The target is Transglycosylase SLT domain-containing protein, whose sequence is: MKNVLLVGLLALTSSAIAQDCFEMAGRDYHIEPDLLRAISFRESSWRPDAMNVVSNESYAVGMMQIHSQNFSHLAQYGITPGNLYRDPCMNVYTGAYYLAIAFKRWGYSWRAVGAYNAGFRETEAQERKRQKYAQEIQAIYIGIKKNAPPE
The starting design is an antibody Fv, given as VH and then VL, each numbered sequentially along its own chain: VH: EVQLVESGGALVQPGRSLRLSCAASGFTFSIHSMHWVRQAPGKGLEWVSGIYQADVKTGYADSVKGRFTISRDNAKNSLYLQVNSLRAEDTALYYCVKFVNYYSDSDDSDYYEAYWGQGTLVTVSS VL: DIVMTQFPLSLPVTPGEPASISCRSSQSVLDKDGNNLLDWYLQKPGQSPQLLIYLASNRASGVPDRFSGSGSGTDFTLKISRVEAEDVGVYYCMQNLGPYTFGQGTRLEIK
Every structure described here is a computed model, and every change in binding is a prediction that no experiment has tested.

The first step makes two replacements in the starting design, which serves as the first incumbent: Ser104Asp in CDR-H3 of VH and Tyr100Lys in CDR-L3 of VL. Together they are expected to hurt binding badly, so neither is kept. In the incumbent, VL Tyr100 packs against Asn56 of the target and hydrogen-bonds to Glu57, both in a loop, while VH Ser104 only grazes the helical Gln69. The variant's predicted complex is too uncertain to show what the new side chains do. Lysine's positive charge might have been thought to suit Glu57, so the contacts do not explain the result, and the pair cannot be separated.

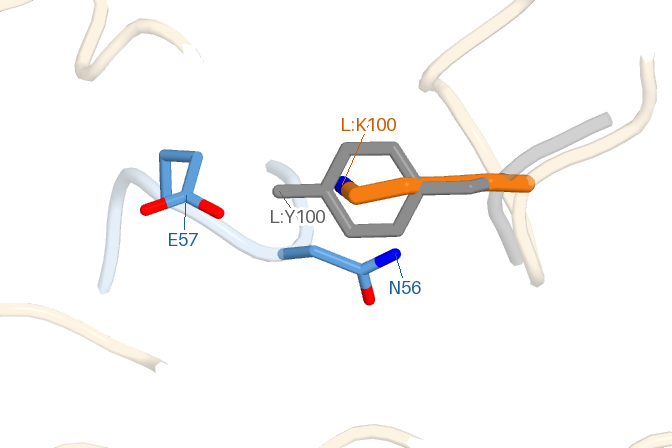
VL Tyr100Lys beside target residues Asn56 and Glu57, with the old side chain in gray, the new one in orange and the target in blue. Only one of the repeated predictions is pictured each time, with dashes for its possible hydrogen bonds; the text follows the consensus of the predictions, so the two can differ.

The second step returns to the same VL position with a single replacement, Tyr100Asn. It is expected to hurt, though less severely than the previous pair, and the incumbent stands. Tyrosine's packing on Asn56 and its hydrogen bond to Glu57 are the contacts at stake, and no reliable pose shows asparagine restoring them. A likely reason is size: asparagine is polar but much smaller, and it has no aromatic ring to lay against the loop.

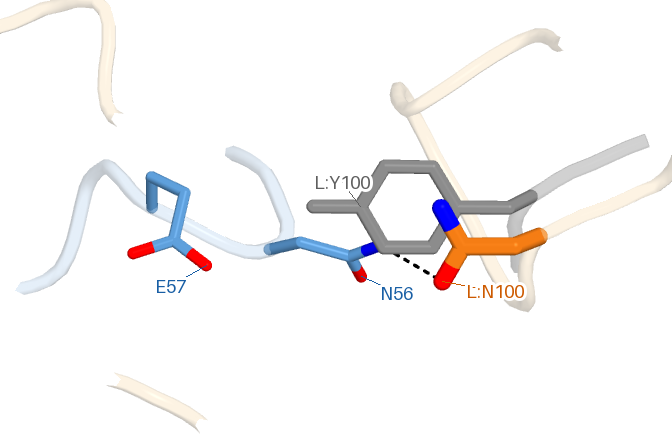
VL Tyr100Asn beside target residues Asn56 and Glu57.

The third step is VH Tyr111Asn, near the end of CDR-H3. This replacement is expected to help, and it is carried forward into a new incumbent. Tyr111 packs on Ser72, in a helix of the target, whereas Asn111 holds no steady contact. The gains lie elsewhere: VH Tyr52 now packs on Glu57, VH Lys57 packs on Tyr59, and the backbone of VH Ala54 hydrogen-bonds to Tyr59. VH Asp108 loses its packing on Ser72, and VL Tyr100 its hydrogen bond to Glu57. Perhaps removing the bulky ring lets CDR-H2 settle more closely, but the contacts do not prove it.

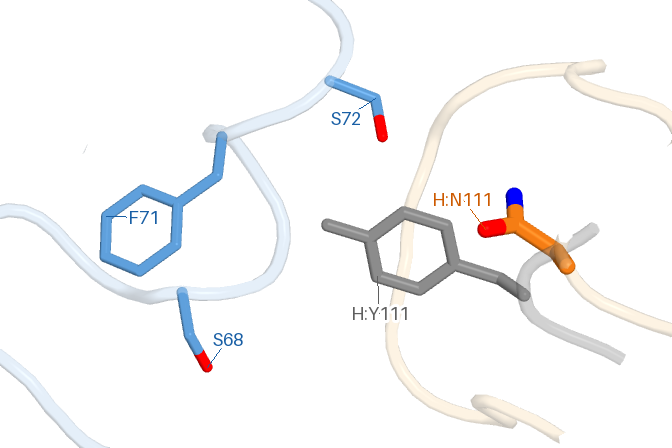
VH Tyr111Asn near target residues Ser68, Phe71 and Ser72.

The fourth step places a charge in the middle of CDR-H2 with VH Tyr52Lys. A large loss of binding is predicted, and the replacement is dropped. Tyr52 packs on Asn56, Glu57 and the strand residue Tyr59; with lysine, the predicted complex gives no dependable contacts at all. Lysine could in principle attract Glu57, but it lacks the flat aromatic surface that touches all three residues, which probably matters more here.

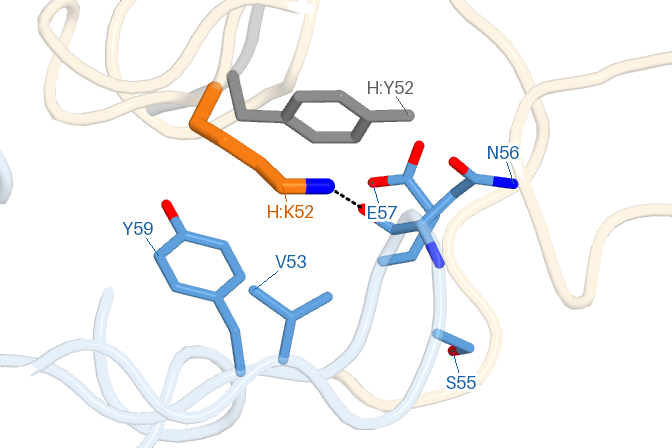
VH Tyr52Lys among target residues Val53, Ser55, Asn56, Glu57 and Tyr59.

The fifth step combines VH Ala54Tyr in CDR-H2 with VH Asp105Asn in CDR-H3. The pair is expected to be much worse than the incumbent, which stays unchanged. Ala54 packs on Tyr59 and hydrogen-bonds to it through its backbone. Asp105 packs on Gln69 and hydrogen-bonds to it through both backbone and side chain. Neither set of contacts can be traced with confidence in the variant. Tyrosine is far larger than alanine and may not fit, but the step does not show which replacement does the damage.

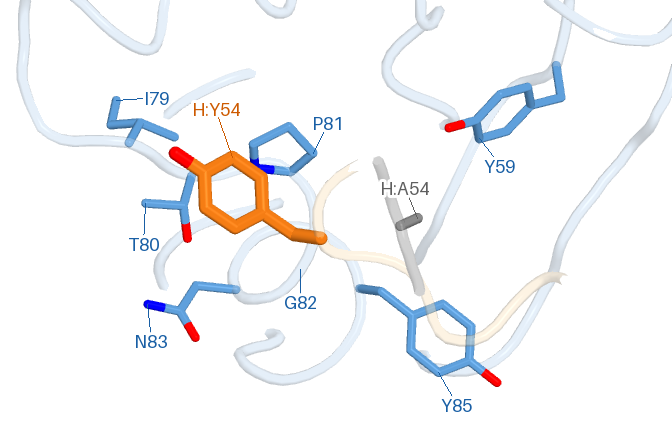
VH Ala54Tyr laid onto the earlier design's pose, with target residues Tyr59, Ile79, Thr80, Pro81, Gly82, Asn83 and Tyr85.

The sixth step is VH Ser33Asp, in CDR-H1. Binding is expected to suffer heavily, and serine is retained. Ser33 hydrogen-bonds to Glu57, a contact that cannot be confirmed once aspartate takes its place. Aspartate is larger than serine and also brings a negative charge towards a negatively charged residue, so repulsion is a plausible reason.

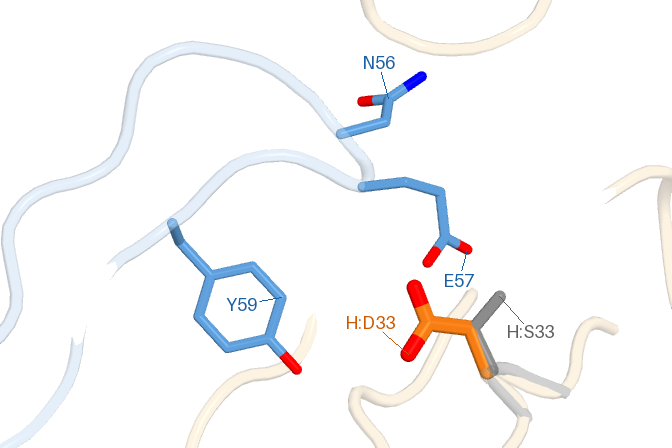
VH Ser33Asp laid onto the earlier design's pose, with target residues Asn56, Glu57 and Tyr59.

The seventh step lengthens a CDR-H2 side chain with VH Val56Met. It too is expected to hurt badly, and it is not adopted, although here the new contacts can be read. Val56 packs on Tyr85, in a helix; Met56 packs on Tyr85 and also on Met51, Tyr59 and Val61. Meanwhile VH Tyr52 leaves Asn56 and Glu57 for Met51 and Val53, and the backbone of VH Gln53 loses its hydrogen bond to Tyr59. The longer side chain may gain its own contacts by displacing its neighbours.

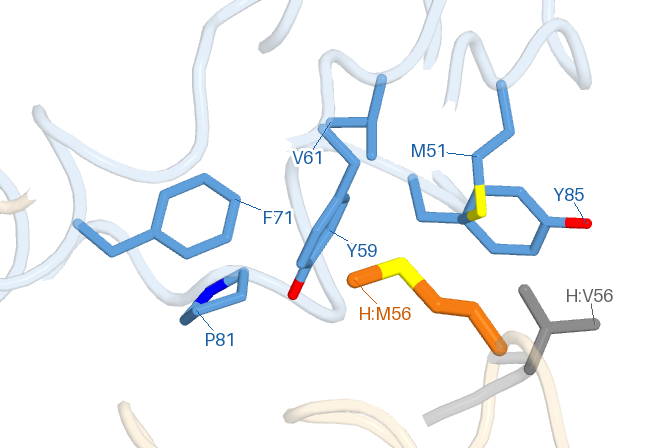
VH Val56Met among target residues Met51, Tyr59, Val61, Phe71, Pro81 and Tyr85.

The eighth step pairs VH Tyr52Arg with VH Asp105Leu. A severe loss is predicted, and both replacements are discarded. The incumbent's Tyr52 packs on Asn56, Glu57 and Tyr59, and its Asp105 is bonded to Gln69; the variant offers no trustworthy picture of either site. As with lysine, arginine gives position 52 a positive charge but no aromatic ring. Leucine, for its part, cannot hydrogen-bond through its side chain. Either change could contribute, and their shares remain unknown.

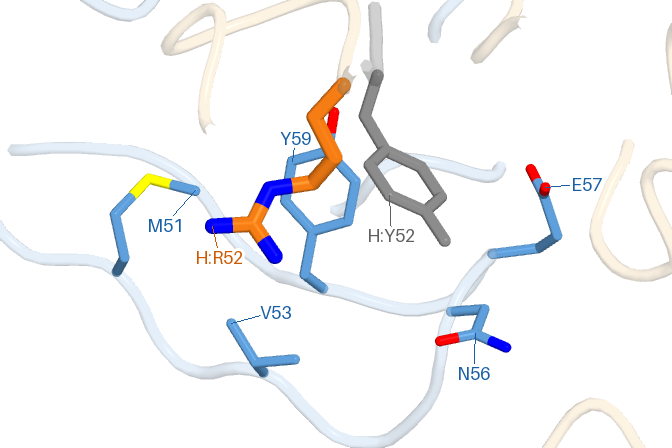
VH Tyr52Arg among target residues Met51, Val53, Asn56, Glu57 and Tyr59.

The ninth step, VH Asp55Asn, changes little but charge. It is nevertheless expected to hurt a great deal, and aspartate stays. Asp55, in CDR-H2, forms a salt bridge with Arg86 on a target helix. Asparagine is nearly the same size but neutral, so it cannot form that salt bridge, which is the likeliest reason for the loss. The variant's own contacts are not predicted clearly.

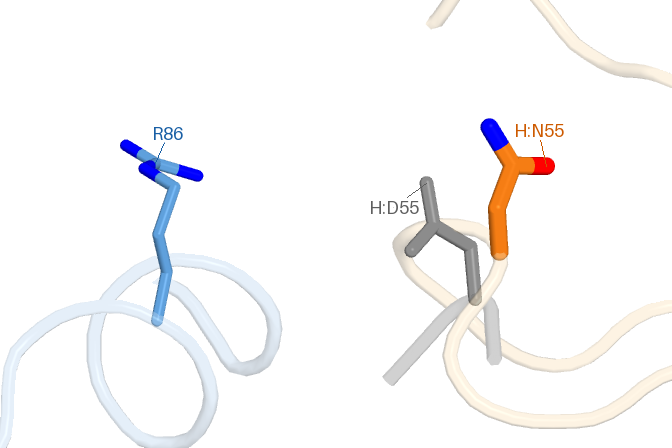
VH Asp55Asn facing target residue Arg86.

The tenth step is VH Ser106Thr, in CDR-H3. It is expected to make almost no difference, and the incumbent keeps its serine. Ser106 makes only slight contact with Ser72, while Thr106 hydrogen-bonds to Ser72 and packs on it and on His73. Why these added contacts bring no predicted benefit is not evident from the model.

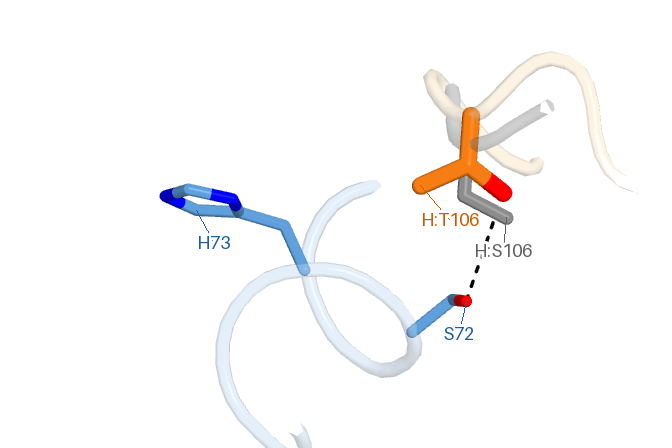
VH Ser106Thr near target residues Ser72 and His73.

The eleventh step joins VH Asp105Pro to VL Tyr100Gly. Together they are expected to weaken binding severely, and the incumbent is unchanged. Asp105 bonds to Gln69 through backbone and side chain, and VL Tyr100 packs on Asn56; neither contact can be relied on in the variant. Proline restricts the backbone and has no polar side chain, while glycine has no side chain with which to pack. Both are reasonable suspects, but the step does not divide the blame.

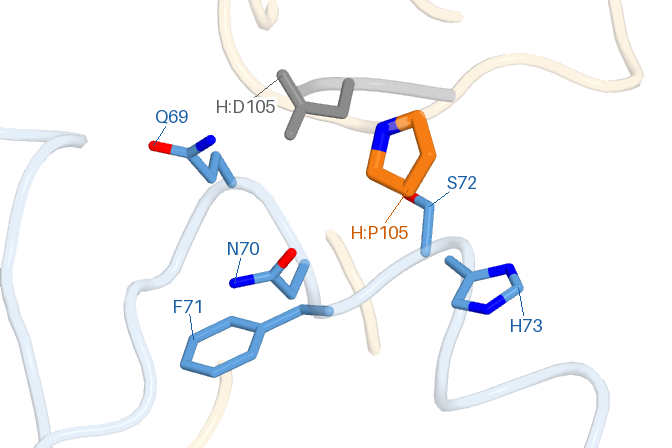
VH Asp105Pro laid onto the earlier design's pose, with target residues Gln69, Asn70, Phe71, Ser72 and His73.

The twelfth step is VL Asn96Tyr, in CDR-L3. A large drop is predicted, and the replacement is rejected. Asn96 hydrogen-bonds to Asn56 through its backbone, which tyrosine also possesses, so the loss is unlikely to be a simple matter of a missing group. More probably the bulky ring prevents the loop from coming as close, though the uncertain pose leaves this open.

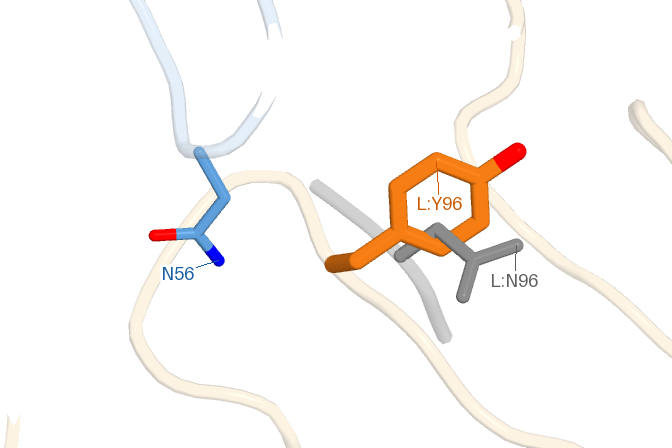
VL Asn96Tyr beside target residue Asn56.

The thirteenth step makes two VH replacements, Ser33Asn in CDR-H1 and Ser104Gly in CDR-H3. The outcome is expected to be much worse, and both serines remain. Ser33 hydrogen-bonds to Glu57, whereas Ser104 has only marginal contact with Gln69 and Ser72. No firm contacts can be assigned to the new residues. Asparagine is neutral, so charge repulsion cannot be the reason here; its greater size may be, but the glycine was introduced at the same time.

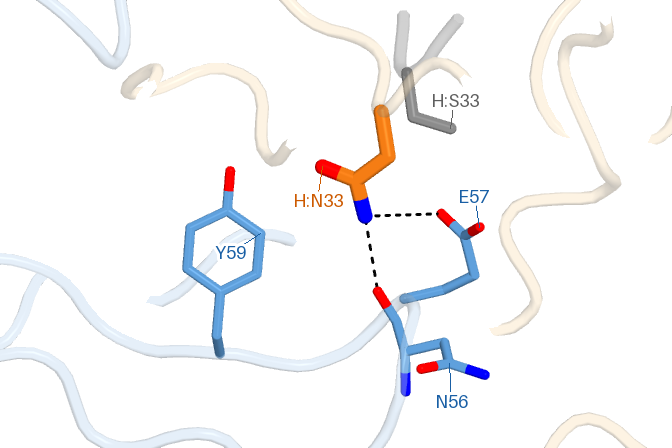
VH Ser33Asn near target residues Asn56, Glu57 and Tyr59.

The fourteenth step is VH Ala54Val. It is expected to improve binding, and valine enters the incumbent. Ala54 packs on Tyr59 alone. Val54 keeps that packing and the backbone hydrogen bond to Tyr59, and adds Met51, Phe71, Pro81 and Tyr85. A modest increase in nonpolar surface appears to suit this largely hydrophobic patch.

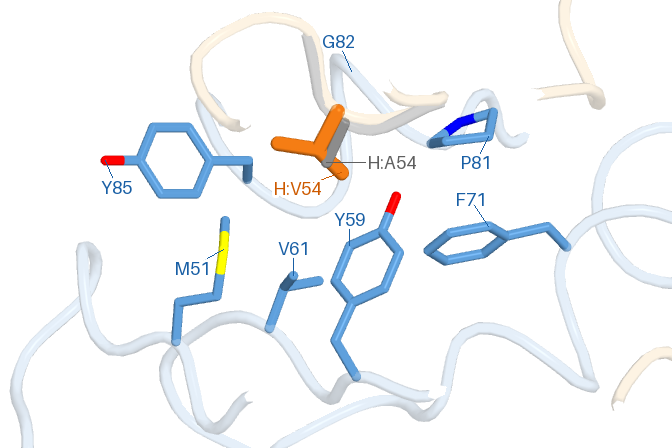
VH Ala54Val among target residues Met51, Tyr59, Val61, Phe71, Pro81, Gly82 and Tyr85.

The fifteenth step combines VH Tyr52Met with VH Tyr103Phe, in CDR-H3. The pair is expected to hurt badly and is not kept. Tyr52 hydrogen-bonds to Asn56 and packs on Asn56, Glu57 and Tyr59, but Met52 packs on Tyr59 only. Phe103 retains the packing of Tyr103 on Glu57 and Ser58. The visible losses are therefore at position 52, where methionine is neither aromatic nor able to replace the hydroxyl group, although a contribution from position 103 cannot be excluded.

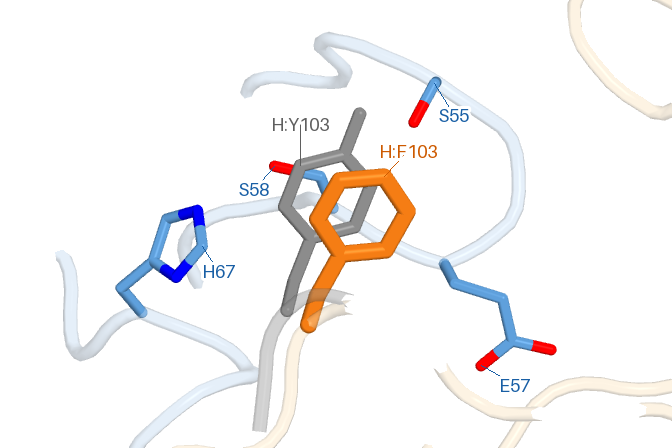
VH Tyr103Phe near target residues Ser55, Glu57, Ser58 and His67.

The sixteenth step replaces VH Lys57 in CDR-H2 and VL Tyr100 in CDR-L3, both with arginine: Lys57Arg and Tyr100Arg. The pair is expected to help, and both replacements are carried forward. Arg57 keeps lysine's packing on Met51, Val53 and Tyr59, adds Asn56, and hydrogen-bonds to the backbone of Ser55 as well as Asn56. VL Arg100 gives up tyrosine's packing on Asn56 for a salt bridge with Glu57. VL Asn96 gains a side-chain hydrogen bond to Asn56, while VH Tyr52 and Gln53 lose contacts with Glu57. Opposite charges make the new salt bridge a sensible reason, but the two arginines are never tested apart.

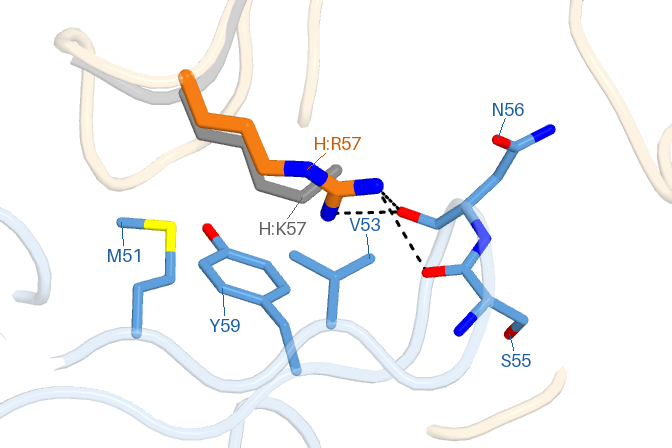
VH Lys57Arg among target residues Met51, Val53, Ser55, Asn56 and Tyr59.

The overall best design is thus the product of the sixteenth step. It carries VH Tyr111Asn, Ala54Val and Lys57Arg with VL Tyr100Arg, and is predicted to bind far better than the starting design: VH: EVQLVESGGALVQPGRSLRLSCAASGFTFSIHSMHWVRQAPGKGLEWVSGIYQVDVRTGYADSVKGRFTISRDNAKNSLYLQVNSLRAEDTALYYCVKFVNYYSDSDDSDNYEAYWGQGTLVTVSS VL: DIVMTQFPLSLPVTPGEPASISCRSSQSVLDKDGNNLLDWYLQKPGQSPQLLIYLASNRASGVPDRFSGSGSGTDFTLKISRVEAEDVGVYYCMQNLGPRTFGQGTRLEIK

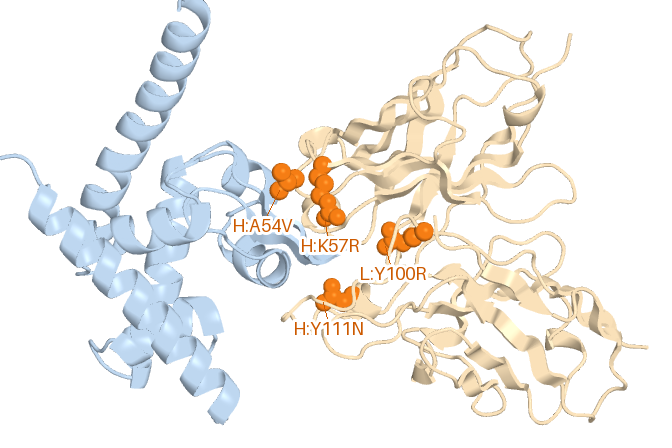
The whole final complex, with the target in pale blue, the binder in pale orange and the side chains that differ from the start as orange spheres.

Taken together, the predictions favor a binder that fits CDR-H2 closely against the target's strands and neighbouring helix while CDR-L3 holds the loop at Asn56 and Glu57. At VH 52 they favor tyrosine: lysine alone is expected to hurt badly, as are arginine and methionine in pairs. VH 54 suits a small nonpolar side chain, with valine preferred to alanine and tyrosine doubtful because it was tested only in a pair. Valine is also preferred at VH 56, where methionine fares badly despite its extra contacts. VH 55 calls for a negative charge, although its salt bridge with Arg86 is not among the contacts of the final model. VH 57 suits a long, basic side chain, with arginine's advantage over lysine still tied to its partner.

Elsewhere, VH 33 favors small, uncharged serine, and VL 96 favors asparagine over bulky tyrosine. VH 105 is best left as aspartate, with the caution that asparagine, leucine and proline were each tried only alongside another replacement. At VL 100, arginine looks promising opposite Glu57, but the poor result for the pair containing lysine warns that positive charge alone may not suffice. VH 111 does better without tyrosine's bulk, and VH 106 accepts serine or threonine equally. What the predictions advise against is added bulk at tight positions, a negative charge near Glu57, and the loss of the aromatic ring at VH 52 or the acid at VH 55.